# Substitutions in a minibinder against acyl carrier protein

The target was acyl carrier protein from Bacteroidota.

Target sequence: METTEIKEKISEALVSVLGHSNFETNDELTAQDVDGWDSLSHMMIITKIEEQFDIKFKLRDLNKLKNLGSLVSVIQGKI

Starting binder sequence: SAEEFIAMMEEMFERFMKENEDEMTEDDITVLRKYYLMFIEAMIEAPEEKHPKIMELFEKFQNIFKEQ

A model of the two together, with the target as the first chain:
């Protein structure tokens, strides 16, 4: 699956949980950049991504998540 | 109530640590504590109607934590 397609699916997960699409899908995007991305929605986003990609995150995967770029990289390694 | 859910989460966290800490690195423990604190924070800040959803998410994350 290409990076562009992975980012599109991540964007869909973000919209589904946060209720808006006011963010840019660059590799440096962080939760602080996105309105409504807090502790609760973070956990909802993680579970939504597991559903969308049919993957299971491990604790060490969560440790690697710093921005959209690192999220894409983790997802690529698990699909 | 929030206090009851928080007490349950703390008990589950302590039990998980007892059963698994010998198999975890310090980095794993640090990330695990970070996520438990995020769940506590969510329970404190969220309105009461969201507390069952937070607990549901916490239970799902226990599966992630076990799959280290």
């Amino acid at each position: 699956m290409e990076t562009t397609e992975i980012k599109e699916k991540i964007s869909e997960a973000l919209v589904s949980v946060l209720g808006h699409s006011n963010f840019e899908t660059n590799d440096e995007l962080t939760a602080q950049d996105v309105d409504g991305w807090d502790s609760l929605s973070h956990m909802m986003i993680i579970t939504k991504i597991e559903e969308q990609f049919d993957i299971k995150f491990k604790l060490r995967d969560l440790n690697k998540l710093k921005n959209l770029g690192s999220l894409v990289s983790v997802i690529q390694g698990k699909i | 109530s929030a206090e009851e859910f928080i007490a349950m989460m703390e008990e589950m966290f302590e039990r998980f640590m007892k059963e698994n800490e010998d198999e975890m690195t310090e980095d794993d423990i640090t990330v695990l504590r970070k996520y438990y604190l995020m769940f506590i924070e969510a329970m404190i800040e969220a309105p009461e109607e969201k507390h069952p959803k937070i607990m549901e998410l916490f239970e799902k994350f226990q599966n992630i934590f076990k799959e280290q």

All structures and binding effects described here were computed, and none was measured.

## Trial 1: L32M+I64W

With L32M+I64W, predicted binding was far weaker than for the starting design, which remained the parent sequence. The binder's Leu32, in helix 2, had rested against target Leu59, while its Ile64, in helix 3, lay among target Glu50, Phe57, Lys58 and Leu62. The variant could not be placed reliably on the target. A bulky tryptophan may have crowded that site, although the more flexible methionine could also have contributed.

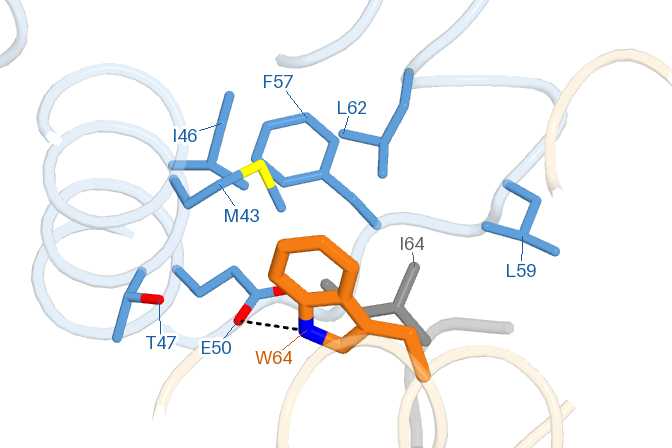
I64W near target Glu50, Phe57 and Leu62, with the old side chain in gray, the new one in orange and target residues in blue. The close-ups each come from a single predicted structure, whose polar contacts are dashed; the description keeps to bonds found in a majority of the models.

## Trial 2: V31T+F39L

V31T+F39L scored far below the parent sequence. On binder helix 2, Val31 had touched target Leu59 and Asn63, and Phe39 had leaned on target Met43. Threonine exchanged a methyl group for a hydroxyl, and leucine replaced an aromatic ring with a smaller side chain. With no dependable model of the complex, neither the new contacts nor the cause of the drop could be established.

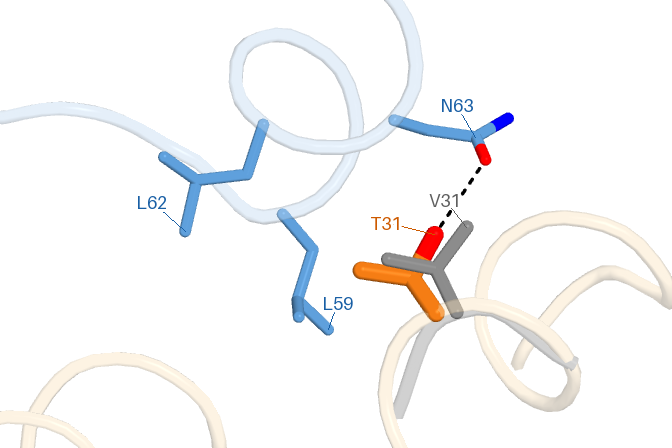
V31T beside target Leu59, Leu62 and Asn63.

## Trial 3: D27R+A42E

By the model, D27R+A42E made the design much less likely to bind. In binder helix 2, Asp27 had only grazed target Asn63, whereas Ala42 sat against target Leu40. No convincing binding arrangement emerged afterward. Pushing a larger, charged glutamate against a hydrophobic leucine was a plausible cause, but the charge reversal at position 27 was not tested separately.

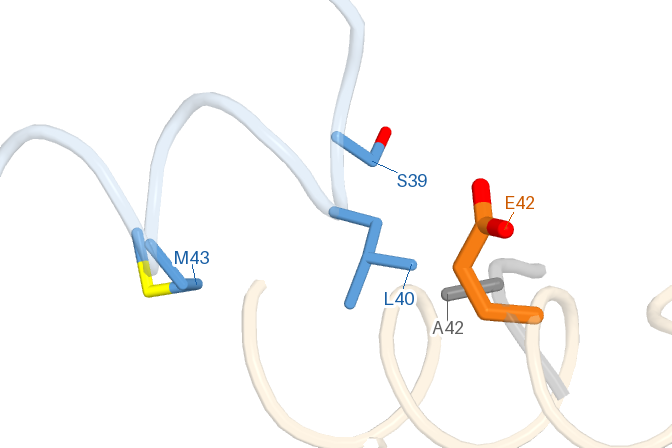
A42E with target Ser39, Leu40 and Met43.

## Trial 4: E41L+K50D

The E41L+K50D variant was a far poorer predicted binder than the parent sequence. Binder Glu41 had formed a hydrogen bond with target Ser39, which a leucine side chain cannot do. Binder Lys50 had brushed target Leu40, and aspartate both shortened it and reversed its charge. Either substitution might have loosened this end of the interface, though the variant's position was too uncertain to tell.

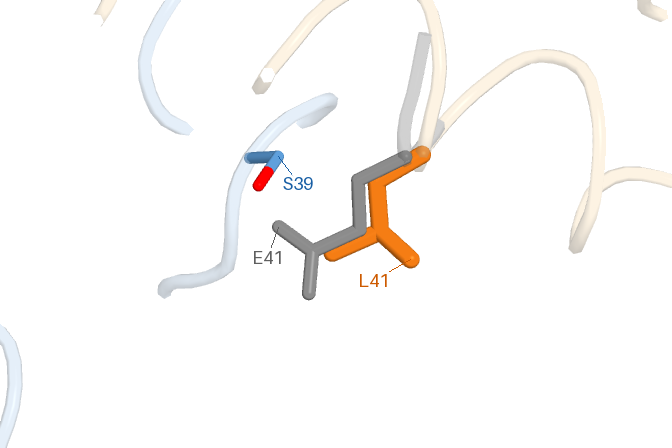
E41L next to target Ser39.

## Trial 5: E41R+I64N

E41R+I64N weakened predicted binding. Binder Arg41 made only glancing contact with target Ser39, where glutamate had formed a hydrogen bond. Binder Asn64 hydrogen-bonded to target Glu50 but gave up the isoleucine's broad packing.

Elsewhere, binder Phe61 lost contact with target Met43 and Ile46, and binder Asp28 with target Leu59. New contacts from binder Tyr35 to target Met43 and from binder Gln68 to target Lys58 apparently did not compensate.

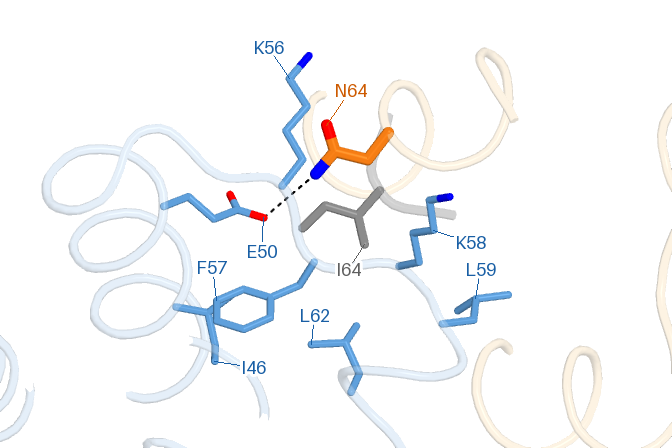
I64N among target Glu50, Phe57, Lys58 and Leu62.

## Trial 6: D28E+E41L

The design carrying D28E+E41L scored far below the parent sequence. Binder Asp28 had lain against target Leu59 and formed a salt bridge with target Arg60. Glutamate kept the charge but lengthened the side chain, while leucine again removed the binder's hydrogen-bonding group at position 41. The model found no trustworthy complex. A second large drop with E41L cast suspicion on that substitution without isolating it.

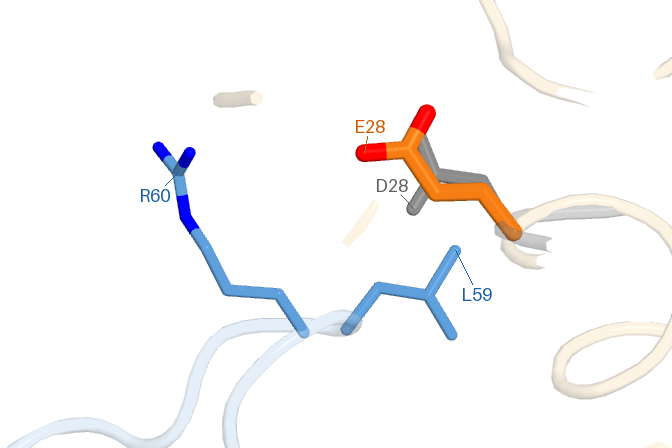
D28E alongside target Leu59 and Arg60.

## Trial 7: M38E+E67D

Predicted binding became much weaker with M38E+E67D. The binder's Met38 had covered target Ser39 and His42, and its Glu67 had reached target Lys58. The variant had no well-defined placement. Glutamate may have been costly to shield from water where methionine had packed, and the shorter aspartate may have fallen short of the lysine.

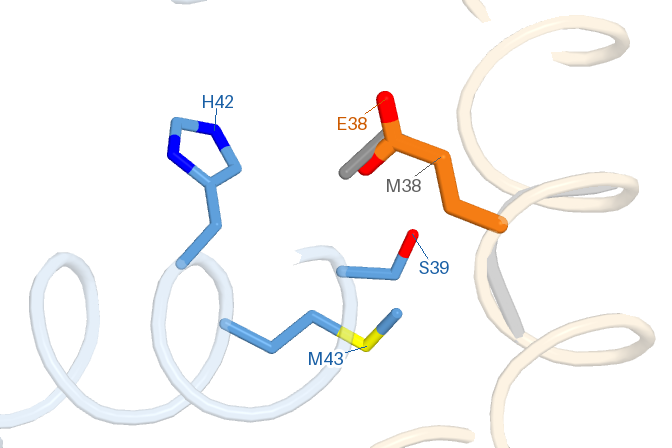
M38E facing target Ser39, His42 and Met43.

## Trial 8: Y35R+E41D

Y35R+E41D gave a much poorer predicted binder. Binder Tyr35 had done two jobs, hydrogen-bonding to target His42 and packing against both that histidine and target Leu62. Arginine can donate hydrogen bonds but lacks the aromatic ring, and aspartate at binder position 41 had less reach toward target Ser39. Both were possible explanations, but no reliable complex was available to check them against.

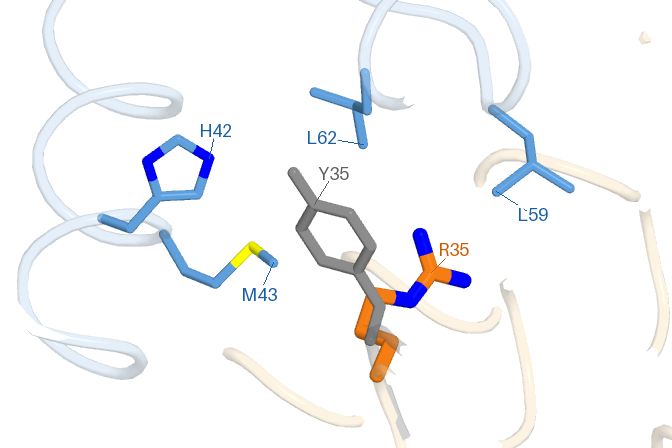
Y35R near target His42, Met43 and Leu62.

## Trial 9: E23R+I64D

With E23R+I64D, predicted binding was stronger, and the variant became the parent sequence. Binder position 23, in a loop, had no consistent target contact before or after. Binder Asp64 traded the isoleucine's packing for a salt bridge with target Lys56, and binder Lys60 gained one with target Glu50. Each also lay near a like charge, Asp64 by Glu50 and Lys60 by Lys56.

Binder Glu41 added packing against target Ser39, while the binder's Asp28, Leu57 and Phe61 lost contact with target Leu59, Met44 and Thr47, respectively. The complementary charges plausibly outweighed these costs, though an indirect effect of Arg23 could not be excluded.

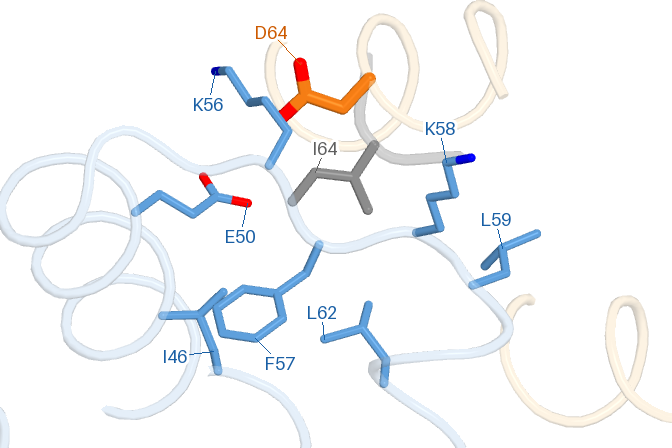
I64D with target Glu50, Lys56, Phe57 and Lys58.

## Trial 10: M8I+F39L

M8I+F39L scored below the new parent sequence. Binder position 8, in helix 1, made no lasting target contact with either side chain. Binder Leu39 still touched target Met43, as phenylalanine had. However, binder Met38 lost its contact with that methionine and binder Glu41 its packing against target Ser39, while binder Lys60 gained contact with target Thr47. Either substitution might have shifted how helix 2 sat.

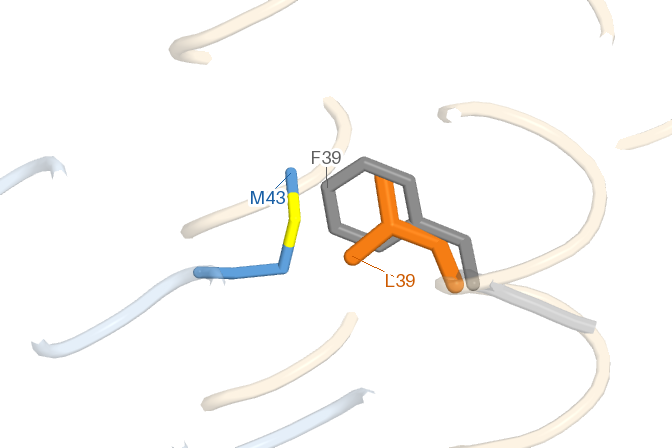
F39L beside target Met43.

## Trial 11: F13E+A46N

F13E+A46N left the design far less likely to bind, by the model. Binder Phe13, in helix 1, had made no regular contact with the target, and binder Ala46, in a loop, had only skimmed target Leu40. Such sparse contacts did not explain why the variant could no longer be positioned with confidence. Replacing a large hydrophobic residue with glutamate may have disturbed the binder's own fold.

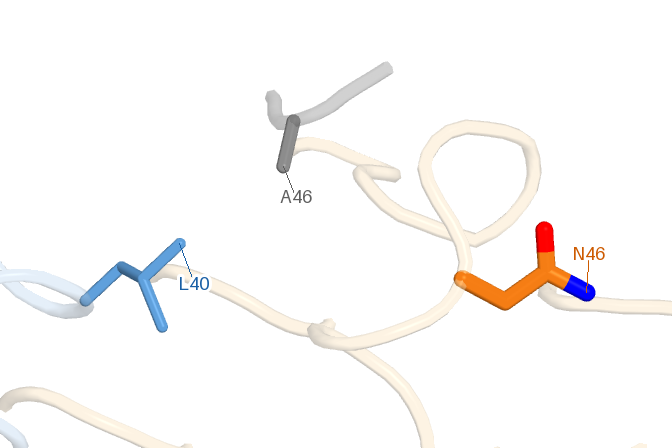
A46N near target Leu40, with the variant superimposed on the earlier design's pose.

## Trial 12: F39L+Q62K

Combining F39L+Q62K produced a poorer predicted binder. Binder Leu39 kept the contact with target Met43, and neither glutamine nor lysine at binder position 62 engaged the target steadily. Around them, binder Met38 and Phe61 both lost target Met43, and Phe61 also lost target Ile46. That thinner packing may have mattered more than the new contacts of binder Lys60 with target Thr47 and binder Phe65 with target Lys58.

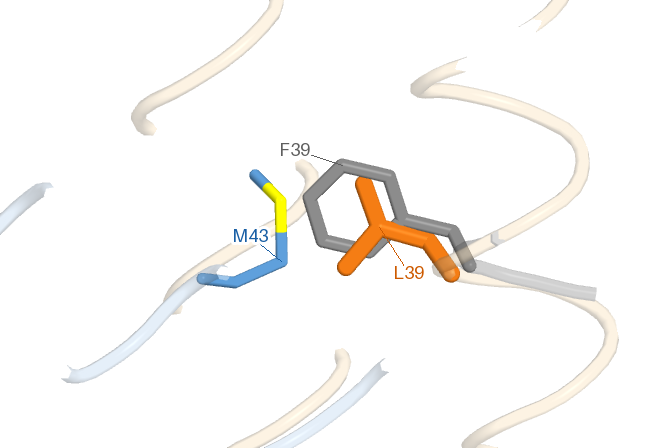
F39L and the target's Met43.

## Trial 13: F39L+F65V

F39L+F65V scored above the parent sequence, and both substitutions were carried forward. Binder Leu39 again met target Met43. In helix 3, binder Val65 retained the phenylalanine's contact with target Leu59 but not with target Leu62. Binder Asp28 and Phe61 now also touched Leu59, and binder Lys60 reached target Thr47, although Phe61 let go of target Ile46.

Because F39L had accompanied poorer results with other partners, the gain seemed to depend on F65V or on the combination. The smaller valine may have let the binder settle around target Leu59.

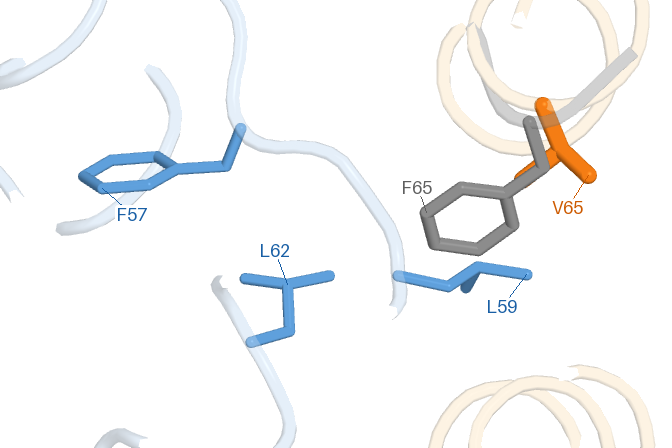
F65V near target Phe57, Leu59 and Leu62.

## Trial 14: M24S+V65A

M24S+V65A made predicted binding far weaker. The binder's loop residue Met24 had lightly touched target Leu59, and its Val65 had packed against the same leucine. Neither serine nor alanine maintained a target contact. Binder Gln68 picked up contact with Leu59, while binder Ala42 lost target Ser39. Alanine was perhaps too small where valine had sufficed, though losing the methionine could also have mattered.

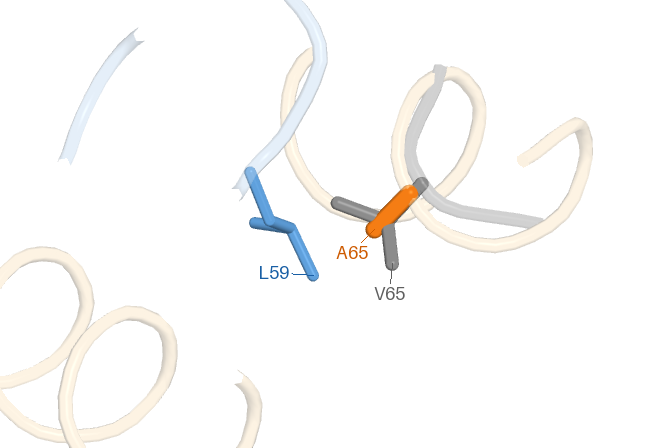
V65A next to target Leu59.

## Trial 15: V31T+K53L

By the model, V31T+K53L was more likely to bind, and it became the parent sequence. Binder Thr31 preserved the valine's contacts with target Leu59 and Asn63, added target Leu62, and hydrogen-bonded to Asn63. Binder Leu53 packed against target Met44, where lysine had made no stable contact.

Both suited their surroundings, a hydroxyl meeting an amide and a leucine meeting a methionine, so neither could take sole credit. V31T had also been part of the large drop in trial 2, which suggested that its effect depended on the surrounding sequence.

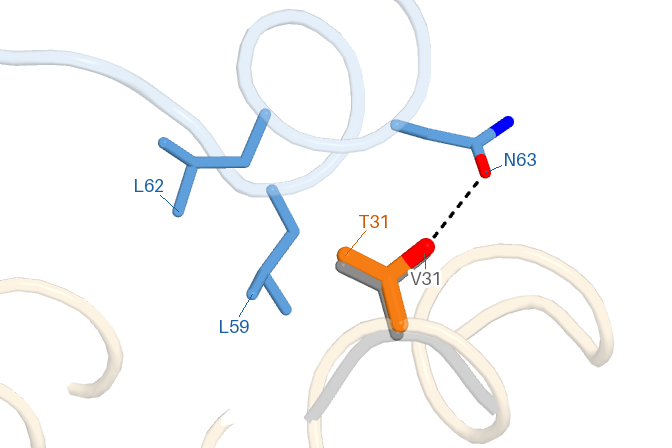
V31T with target Leu59, Leu62 and Asn63.

## Trial 16: L32A+A46N

The L32A+A46N variant scored far below the parent sequence. Binder Leu32 had pressed against target Leu59, whereas binder Ala46 had scarcely reached target Leu40. The model gave no credible arrangement for the variant. Trimming leucine to alanine probably removed useful hydrophobic surface, but A46N had also appeared in the large drop of trial 11 and remained a suspect.

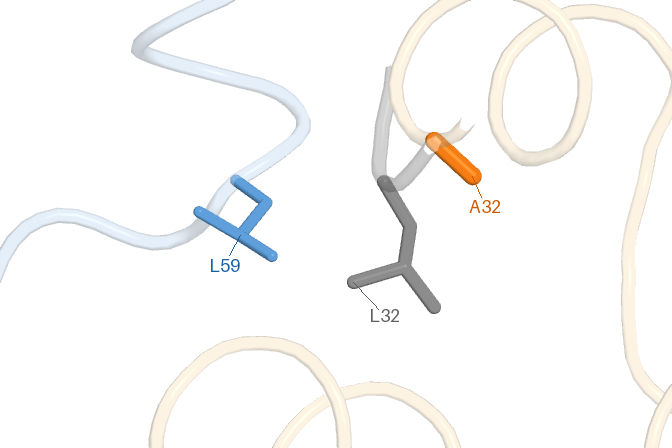
L32A beside target Leu59.

## Trial 17: T25S+E67N

T25S+E67N left predicted binding essentially unchanged, and the parent sequence was kept. Binder Thr25, in a loop, had no persistent target contact, and by this stage neither did binder Glu67 in helix 3. Serine and asparagine created none, consistent with the neutral outcome.

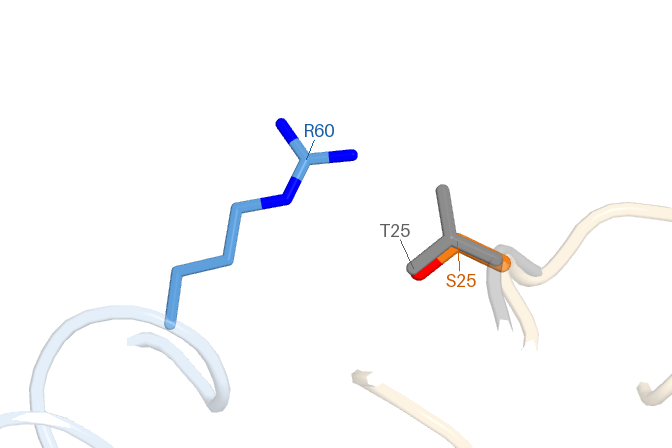
T25S shown with target Arg60.

## Trial 18: A42V+K60D

A42V+K60D yielded a far poorer predicted binder. Binder Ala42 had fitted against target Ser39 and Leu40, while binder Lys60 had touched target Thr47 and formed a salt bridge with target Glu50. The variant's binding position was unresolved. Branched valine may have been too large, and aspartate would have turned the attraction to Glu50 into repulsion, despite removing a like charge near target Lys56.

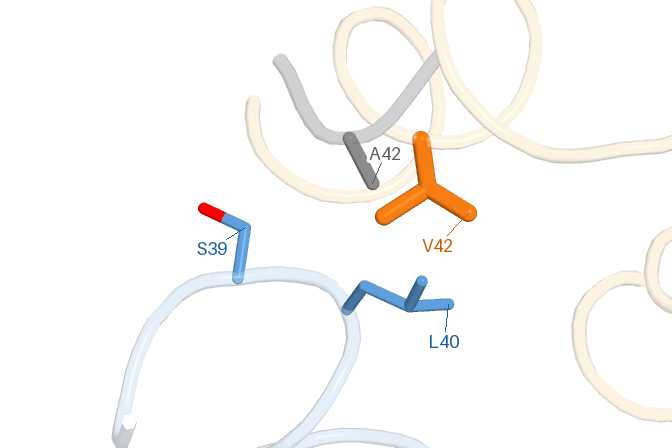
A42V facing target Ser39 and Leu40.

## The final design

The best design came from trial 15. It carried E23R+V31T+F39L+K53L+I64D+F65V, scored far above the starting design and had a confidently predicted interface.

Final sequence: SAEEFIAMMEEMFERFMKENEDRMTEDDITTLRKYYLMLIEAMIEAPEEKHPLIMELFEKFQNDVKEQ

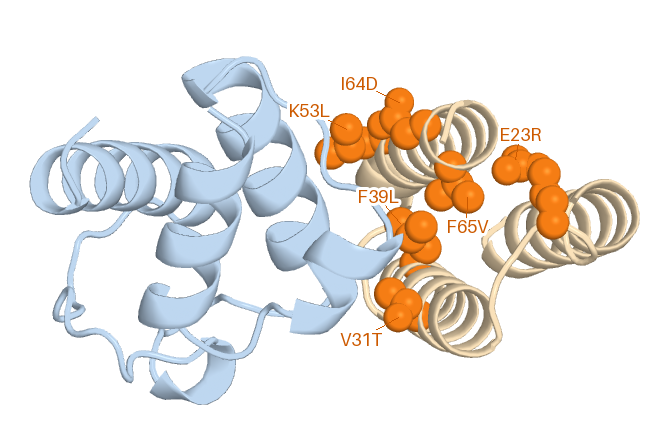
The final complex, with the target in pale blue, the binder in pale orange and side chains that differ from the start as orange spheres.

## What this target wants from a binder

The predictions favored hydrophobic cover over two target patches. Target Leu59 and Leu62 were met by binder Thr31, Leu32, Tyr35, Phe61 and Val65, with Asp28 alongside. Target Leu40, Met43 and Met44 were met by a small Ala42, aliphatic Leu39, Leu53 and Ile54, and aromatic Tyr35 and Phe61 on the binder. Binder Met38 lay over target Ser39 and His42.

Around that packing, the predictions favored matched polar partners. Binder Thr31, Tyr35 and Glu41 hydrogen-bonded to target Asn63, His42 and Ser39, respectively, and binder Gln68 to the target backbone at Phe57 and Leu59. A positive Lys60 and a negative Asp64 on the binder complemented target Glu50 and Lys56.

The predictions disfavored binders with alanine at 32 or 65, arginine at 35, glutamate at 38, larger residues at 42, asparagine at 46, aspartate at 60, tryptophan at 64, or replacements for Glu41 or Phe13. Because substitutions were always tried in pairs, each of these is an inferred risk to avoid, and its effect could differ in another sequence.